# A nanobody against the C-terminal domain of Rua1

The starting design was a 119-residue nanobody aimed at a fungal protein annotated as containing the C-terminal domain of the transcription regulator Rua1.

Target sequence: MPSFDLAPADIGNPDARPRRQKARFDGDLYTPQWVRYSGQTKEGFCQHCKPGKWLQLKNSAYWYHVQFYHGISATSGHYYRAPLQMSTFENGIKGVCHQCREVVAVCHAKKKDMALWFRHAHKCHVHHKPKSLKKR

Starting nanobody: QVQLVESGGGLVQAGGSLRLSCAASGYTSGIIFMGWYRQAPGKERELVAGIYLDSGSTYYADSVKGRFTISRDNAKNTVYLQMNSLKPEDTAVYYCAALRVGGDPKEYWGQGTQVTVSS

Computed backbone of the complex, before any changes:
Amino acid sequence: MPSFDLAPADIGNPDARPRRQKARFDGDLYTPQWVRYSGQTKEGFCQHCKPGKWLQLKNSAYWYHVQFYHGISATSGHYYRAPLQMSTFENGIKGVCHQCREVVAVCHAKKKDMALWFRHAHKCHVHHKPKSLKKR
Amino acid sequence: QVQLVESGGGLVQAGGSLRLSCAASGYTSGIIFMGWYRQAPGKERELVAGIYLDSGSTYYADSVKGRFTISRDNAKNTVYLQMNSLKPEDTAVYYCAALRVGGDPKEYWGQGTQVTVSS
Repeated sequence: MPSFDLAPADIGNPDARPRRQKARFDGDLYTPQWVRYSGQTKEGFCQHCKPGKWLQLKNSAYWYHVQFYHGISATSGHYYRAPLQMSTFENGIKGVCHQCREVVAVCHAKKKDMALWFRHAHKCHVHHKPKSLKKR
Repeated sequence: QVQLVESGGGLVQAGGSLRLSCAASGYTSGIIFMGWYRQAPGKERELVAGIYLDSGSTYYADSVKGRFTISRDNAKNTVYLQMNSLKPEDTAVYYCAALRVGGDPKEYWGQGTQVTVSS
């Protein structure tokens, strides 16, 4: 359970108190476990970051962050699959996708991040939704 | 930042077994996948087996299913590859790989360990 302190601007605002949100299913890494505020200003807490941070839900900042910064499928709630093969080139890394069997850019040489792979995986891979949790 | 150290390779007769290990050290926060790629001369590195750290789900290449088993020691950031019923076509350099996300995302490779299966 993360430790939450109210910012000075939030003192006296009951909407600012973090509250738990139900998981969609067991093991869901995508949906935030903690939210605050409501309506257009509602935020989710990213526990994958160190330190964790609050991101807006309604402008998709939270969802984009979790999918492409942390490599988590919105549908499955699990990490994207790794390339079947990887080759190192001057211009970065290329990998073979298990689904389309094509050679796909994994990262750029300069950035050294997997954002290219995650964008491909998001569009190309088949993402299986686990069975939903019972309502509480 | 992340160092991967493989061990356990060697020379073995066909039908034999080997156990590879890979220990990750350094800044291991954000590792989402660990696995083994292998490379025979003149070929690309191919994924042999892997484990996803979110659920413990595993992947195996068709050529090794039923013969190889990947496992993980969560406490030590170490993965193992138990290789049974080895065949001459399993001869390759085996590389441990780790995929990390977050603040400084990238792929990490070990130095490789040779596995040679004689007929």

Residues are numbered sequentially along each chain, not by an antibody scheme. The structures and binding effects described here, however plausible, are computed predictions and not measurements.

The nanobody sat with its framework along a target strand, where its Arg45 and Leu47 made backbone hydrogen bonds with the target's Met86 and Leu84. CDR1 and CDR2, two of its three binding loops, met the target loop from His78 to Ala82. CDR3 reached the target's helical residues Tyr69, His70 and Phe118, as well as Asp113 and Met114.

A script chose the edits, all in the binder. Each mutant was built on and compared with the best design so far, called the baseline.

## CDR2 and the target's His78–Ala82 loop

The first mutant was Y52L + L53I. The binder's Tyr52 had rested against the target's Arg81 and hydrogen-bonded to the Ala82 backbone, while Leu53 only grazed the target's Tyr79. Bearing these substitutions, the binder was predicted to bind less strongly. Its position on the target was uncertain, so no new contacts could be read. Leucine has neither a ring nor a hydroxyl, which may have mattered.

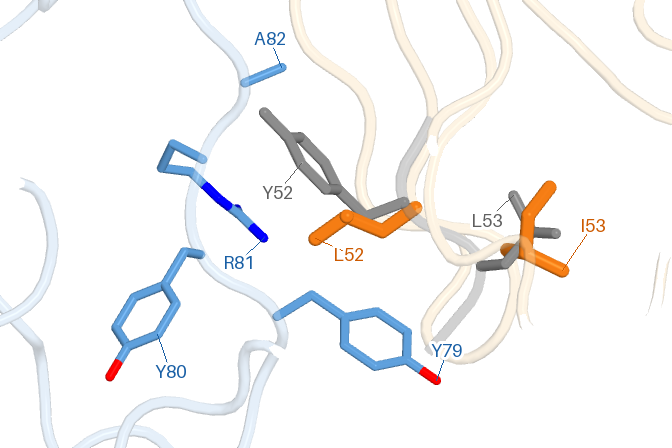
Y52L + L53I overlaid on the earlier pose near the target's Tyr79, Arg81 and Ala82, with old side chains gray, new ones orange and target residues blue. Each close-up shows one of several predicted models, with close polar atoms joined by dashes; the text follows the consensus of the predictions, so the two can differ.

Next came D54E + K106V. The binder's Asp54 had nestled among the target's Leu29, His78 and Tyr79, hydrogen-bonding to His78 and the Tyr79 backbone, and Lys106 had brushed the target's Lys112. With this pair, modelled binding got worse, and no reliable arrangement emerged. Glutamate keeps the charge but is one carbon longer, so it may have overshot aspartate's partners.

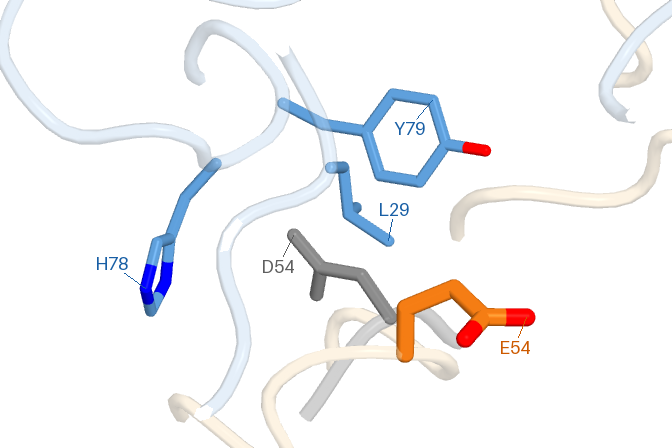
D54E beside the target's Leu29, His78 and Tyr79.

In I32L + P105N, the binder's Ile32 had leaned on the target's Tyr79, and Pro105 on the target's Asp113. The outcome was a predicted loss of binding, with the placement unresolved. Removing proline could have loosened CDR3, or leucine's different branching could have fitted Tyr79 less well.

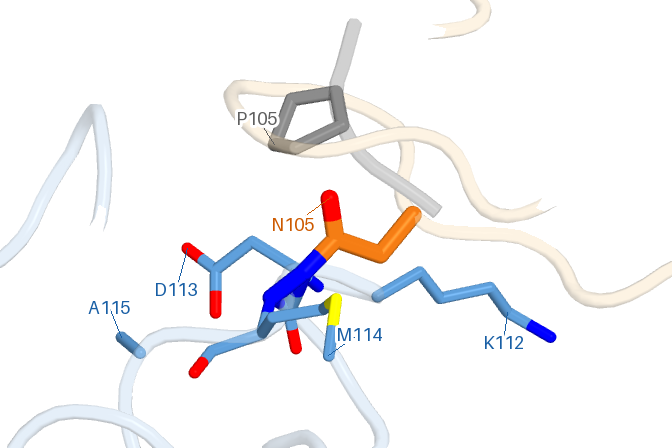
P105N near the target's Lys112, Asp113 and Met114.

Y52R + L53P again replaced the tyrosine against the target's Arg81 and the leucine at the edge of Tyr79. The computed consequence for complex formation was a loss. No dependable structure showed why, but arginine would bring a positive charge beside Arg81, and proline could distort CDR2.

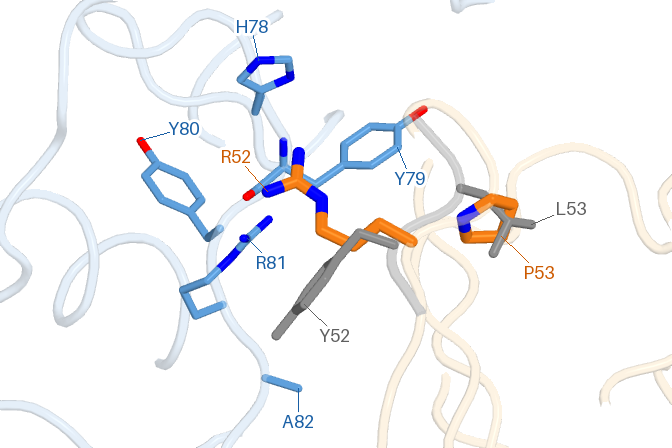
Y52R + L53P superimposed on the earlier pose, by the target's Tyr79, Arg81 and Ala82.

## CDR2 and CDR3 along the target's loops and strands

L53S + E107V changed the binder's Leu53, with its faint contact to the target's Tyr79, and Glu107, which had lain against the target's Ile93. Predicted binding after these edits was stronger. Ser53 still only skimmed Tyr79, while Val107 touched both Ile93 and the target's Met86. Elsewhere, the binder's Gly102 lost its backbone hydrogen bond to the target's Tyr69. Valine plausibly suited these greasy strand residues better than a charged glutamate, though neither edit was tested alone. This mutant became the baseline, and both edits were carried forward.

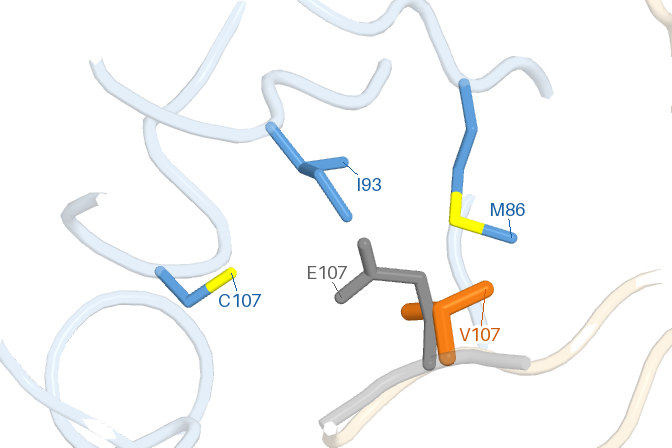
E107V with the target's Met86 and Ile93.

Y52P + D104F removed the binder's Tyr52 from its place at Arg81 and Ala82, along with Asp104, which in this baseline rested on the target's Lys112. So altered, the binder was expected to bind much less strongly, and it could not be placed reliably. Proline offers none of tyrosine's reach, and phenylalanine gave up a negative charge beside a lysine. Either could have been costly.

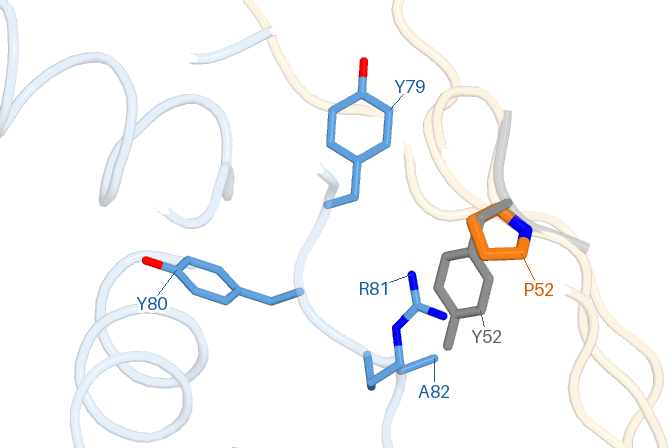
Y52P laid onto the earlier pose near the target's Tyr79, Arg81 and Ala82.

For S55Y + Y59H, the binder's Ser55 had been just within reach of the target's His78, and Tyr59 had covered the target's Leu84. Here, predicted binding got worse, leaving the geometry unclear. A bulky ring may have crowded position 55, or the smaller, more polar histidine may have been a poorer partner for Leu84.

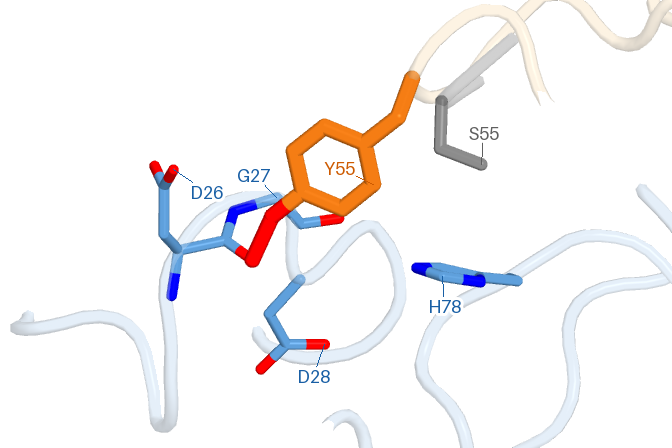
S55Y near the target's Asp26, Asp28 and His78.

S53T + L99E changed the binder's Ser53, at the fringe of the target's Tyr79, and Leu99, which had sat against the target's Ala82 and Met114. The outcome was a large loss of modelled binding, with no trustworthy structure. A charge between nonpolar residues is usually expensive, making glutamate the likelier culprit, although threonine's share is unknown.

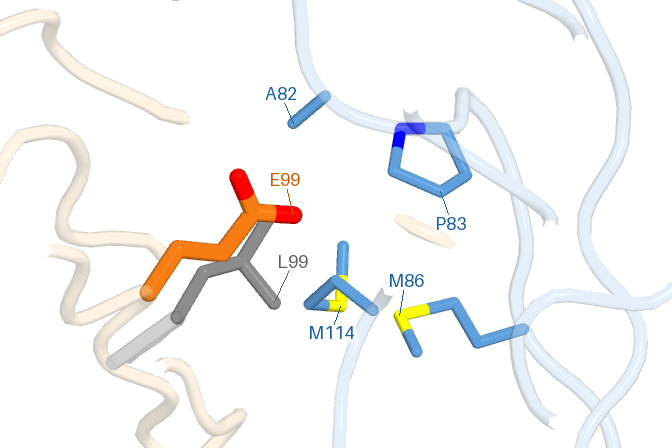
L99E among the target's Ala82, Pro83, Met86 and Met114.

## Around the target's Arg81 and Ala82

F33Y + Y52F added a hydroxyl to one binder ring and took it from another. Phe33 had pressed on the target's Ala82, and Tyr52 had hydrogen-bonded to that residue's backbone. The predicted effect on complex formation was a heavy loss, and the binder's location was uncertain. Phe52 could not make the hydroxyl's hydrogen bond, and Tyr33 may have lacked room.

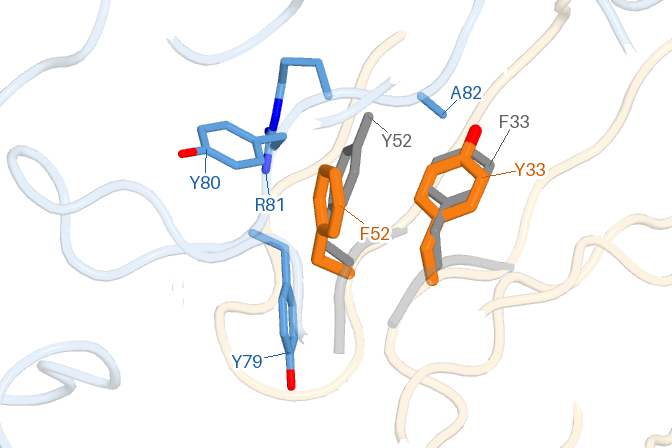
F33Y + Y52F overlaid on the earlier pose beside the target's Tyr79, Arg81 and Ala82.

Y52F + K106I paired the same change at Arg81 and Ala82 with replacement of the binder's Lys106, which had scarcely met the target's Lys112. Computed binding afterward was much weaker, again without a credible placement. With Phe33 intact this time, suspicion fell on the missing Tyr52 hydroxyl, though isoleucine could also have contributed.

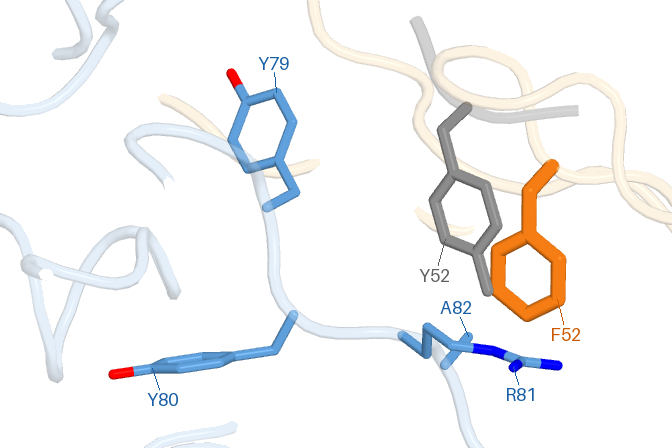
Y52F by the target's Tyr79, Arg81 and Ala82.

## The CDR1, CDR2 and CDR3 contacts

In I32L + G103R, the binder's Ile32 had lain on the target's Tyr79, while Gly103 lightly touched the target's Tyr69. Carrying these substitutions, the binder was predicted to bind far less strongly. The model settled on no clear arrangement. Glycine allows turns that other residues resist, and arginine would approach the target's Lys50 and Lys53. However, I32L had also been in an earlier weaker mutant and could share the blame.

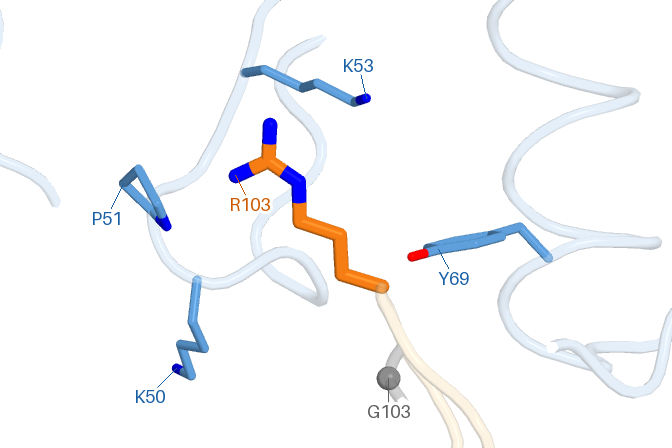
G103R superimposed on the earlier pose near the target's Lys50, Lys53 and Tyr69.

Y52Q + S55N replaced the binder's Tyr52, at the target's Arg81 and Ala82, and Ser55, on the margin of His78. With these edits, modelled binding got worse. Gln52 hydrogen-bonded to the target's Tyr79 backbone and gave up both Arg81 and Ala82. Asn55 settled against His78, and the binder's Tyr59 now touched Arg81. These new contacts apparently did not make up for what the tyrosine had supplied.

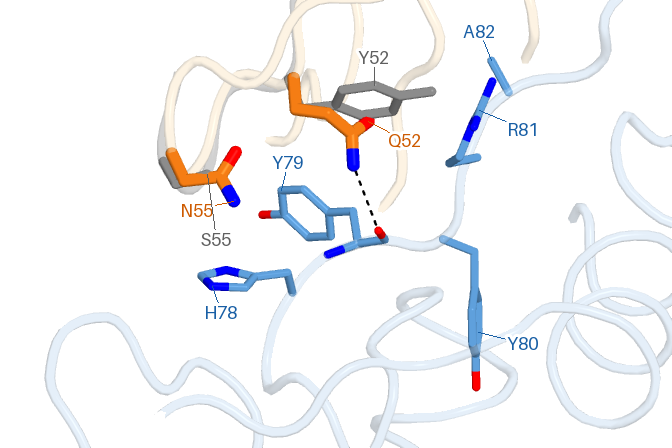
Y52Q + S55N alongside the target's His78, Tyr79, Arg81 and Ala82.

Y52L + V107L put leucine in place of both the binder's Tyr52, against Arg81 and Ala82, and Val107, against the target's Met86 and Ile93. The outcome was a large predicted loss of binding, and the contacts could not be resolved. Besides the missing tyrosine, the longer side chain at 107 may have fitted poorly.

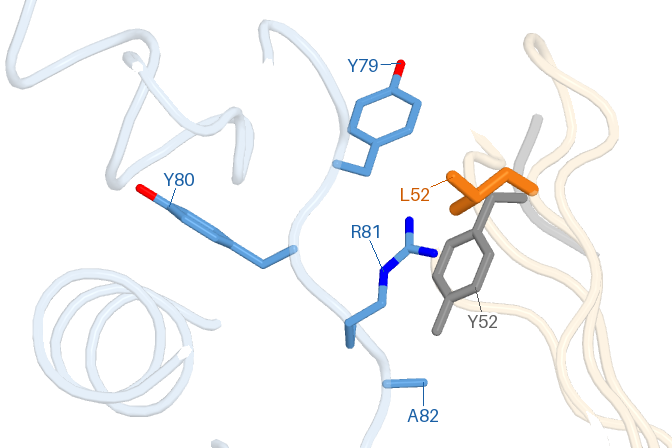
Y52L laid onto the earlier pose by the target's Tyr79, Arg81 and Ala82.

Y52F + D104T changed the binder's Tyr52, hydrogen-bonded to the target's Ala82, and Asp104, which lay against the target's Lys112. For complex formation, the computed result was a steep loss, with no reliable placement. Y52F had now fared badly with three different partners, suggesting that a ring alone was not enough. Losing aspartate's charge may have added to the cost.

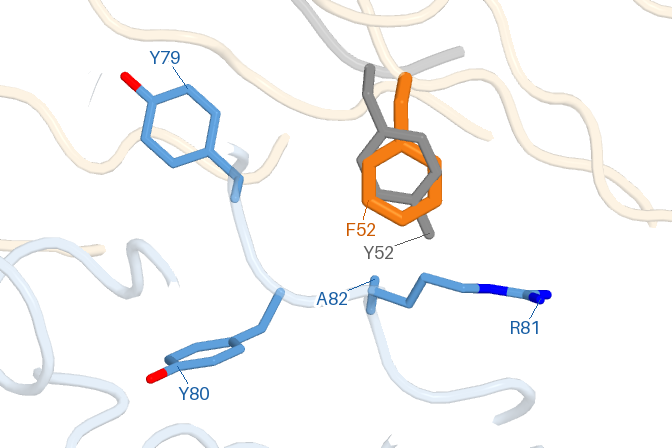
Y52F next to the target's Tyr79, Arg81 and Ala82.

S29H + K106R altered two marginal contacts: the binder's Ser29 had grazed the target's Lys50, and Lys106 the target's Lys112. Predicted binding after these edits was much stronger. His29 lay against Lys50 and hydrogen-bonded to the target's His48 backbone, and the binder's Tyr37 gained a contact with the target's Gln85. Histidine probably bridged a gap that serine was too short to cross. Arg106 sat near the like-charged Lys112, which does not explain a gain, and the two edits were not separated. Both were kept in the new baseline.

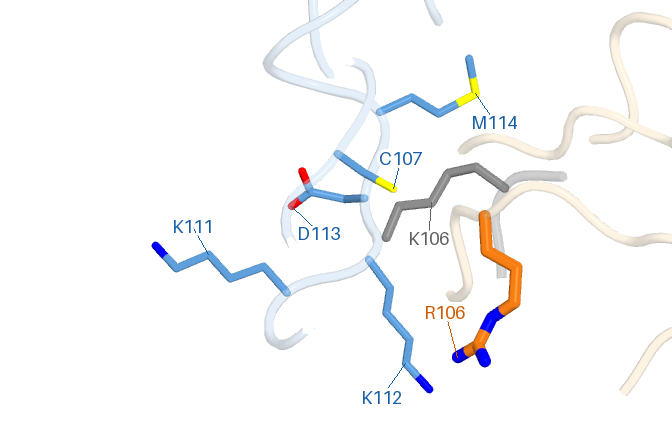
K106R near the target's Lys111, Lys112 and Asp113.

Y52S + R106K shrank the binder's Tyr52, still at Arg81 and Ala82, and returned Arg106, close to the target's Lys112, to lysine. Bearing this pair, the binder was expected to bind much less strongly, and its position was uncertain. Serine's hydroxyl probably could not reach as far as tyrosine's, though undoing K106R may also have hurt.

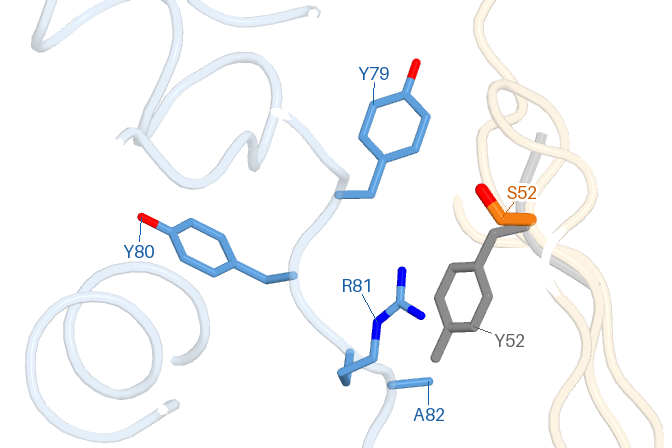
Y52S overlaid on the earlier pose near the target's Tyr79, Arg81 and Ala82.

## The whole interface

The best design overall carried S29H + L53S + K106R + E107V.

Final nanobody: QVQLVESGGGLVQAGGSLRLSCAASGYTHGIIFMGWYRQAPGKERELVAGIYSDSGSTYYADSVKGRFTISRDNAKNTVYLQMNSLKPEDTAVYYCAALRVGGDPRVYWGQGTQVTVSS

It was predicted to bind far better than the start, with moderate confidence in the modelled interface. In this model, Gly102 again hydrogen-bonded to the target's Tyr69, and the binder's Glu44 hydrogen-bonded to the target's Ser87.

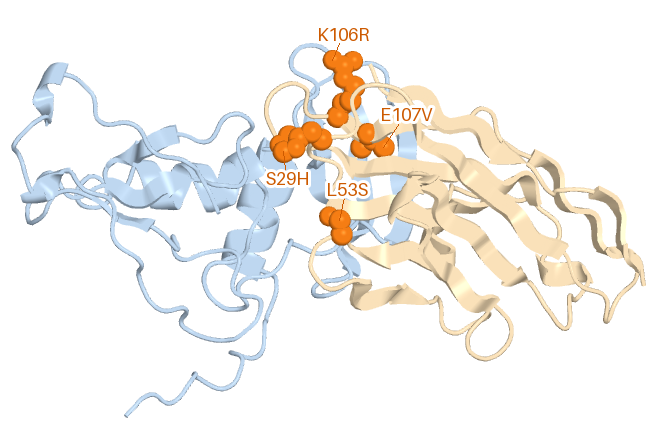
The final complex, with the target pale blue, the binder pale orange and side chains that differ from the start shown as orange spheres.

## What this target wants

Because edits always came in pairs, each preference is an inference. The predictions most consistently favor tyrosine at binder position 52, with a ring for the target's Arg81 and a hydroxyl for the Ala82 backbone. Every mutant that replaced it fared worse. They also favor a short aspartate at 54 for the target's His78 and Tyr79, and histidine at 29 to reach His48 and Lys50.

The target's nonpolar surfaces appear to want nonpolar partners: Ile32 on Tyr79, Phe33 and Leu99 on Ala82, Tyr59 on Leu84, and a compact Val107 on Met86 and Ile93. The binder's Tyr37, Arg45, Leu47 and Trp109 held the target's Pro83–Met86 stretch, and Val101 met its His70 and Phe118, but none of these was varied. Ser53 and Arg106 came with the predicted gains, without contacts that explain them.

The predictions argue against a charge at binder position 99, bulk at 55 or 103, and giving up Asp104 or Pro105 beside the target's Lys112 and Asp113.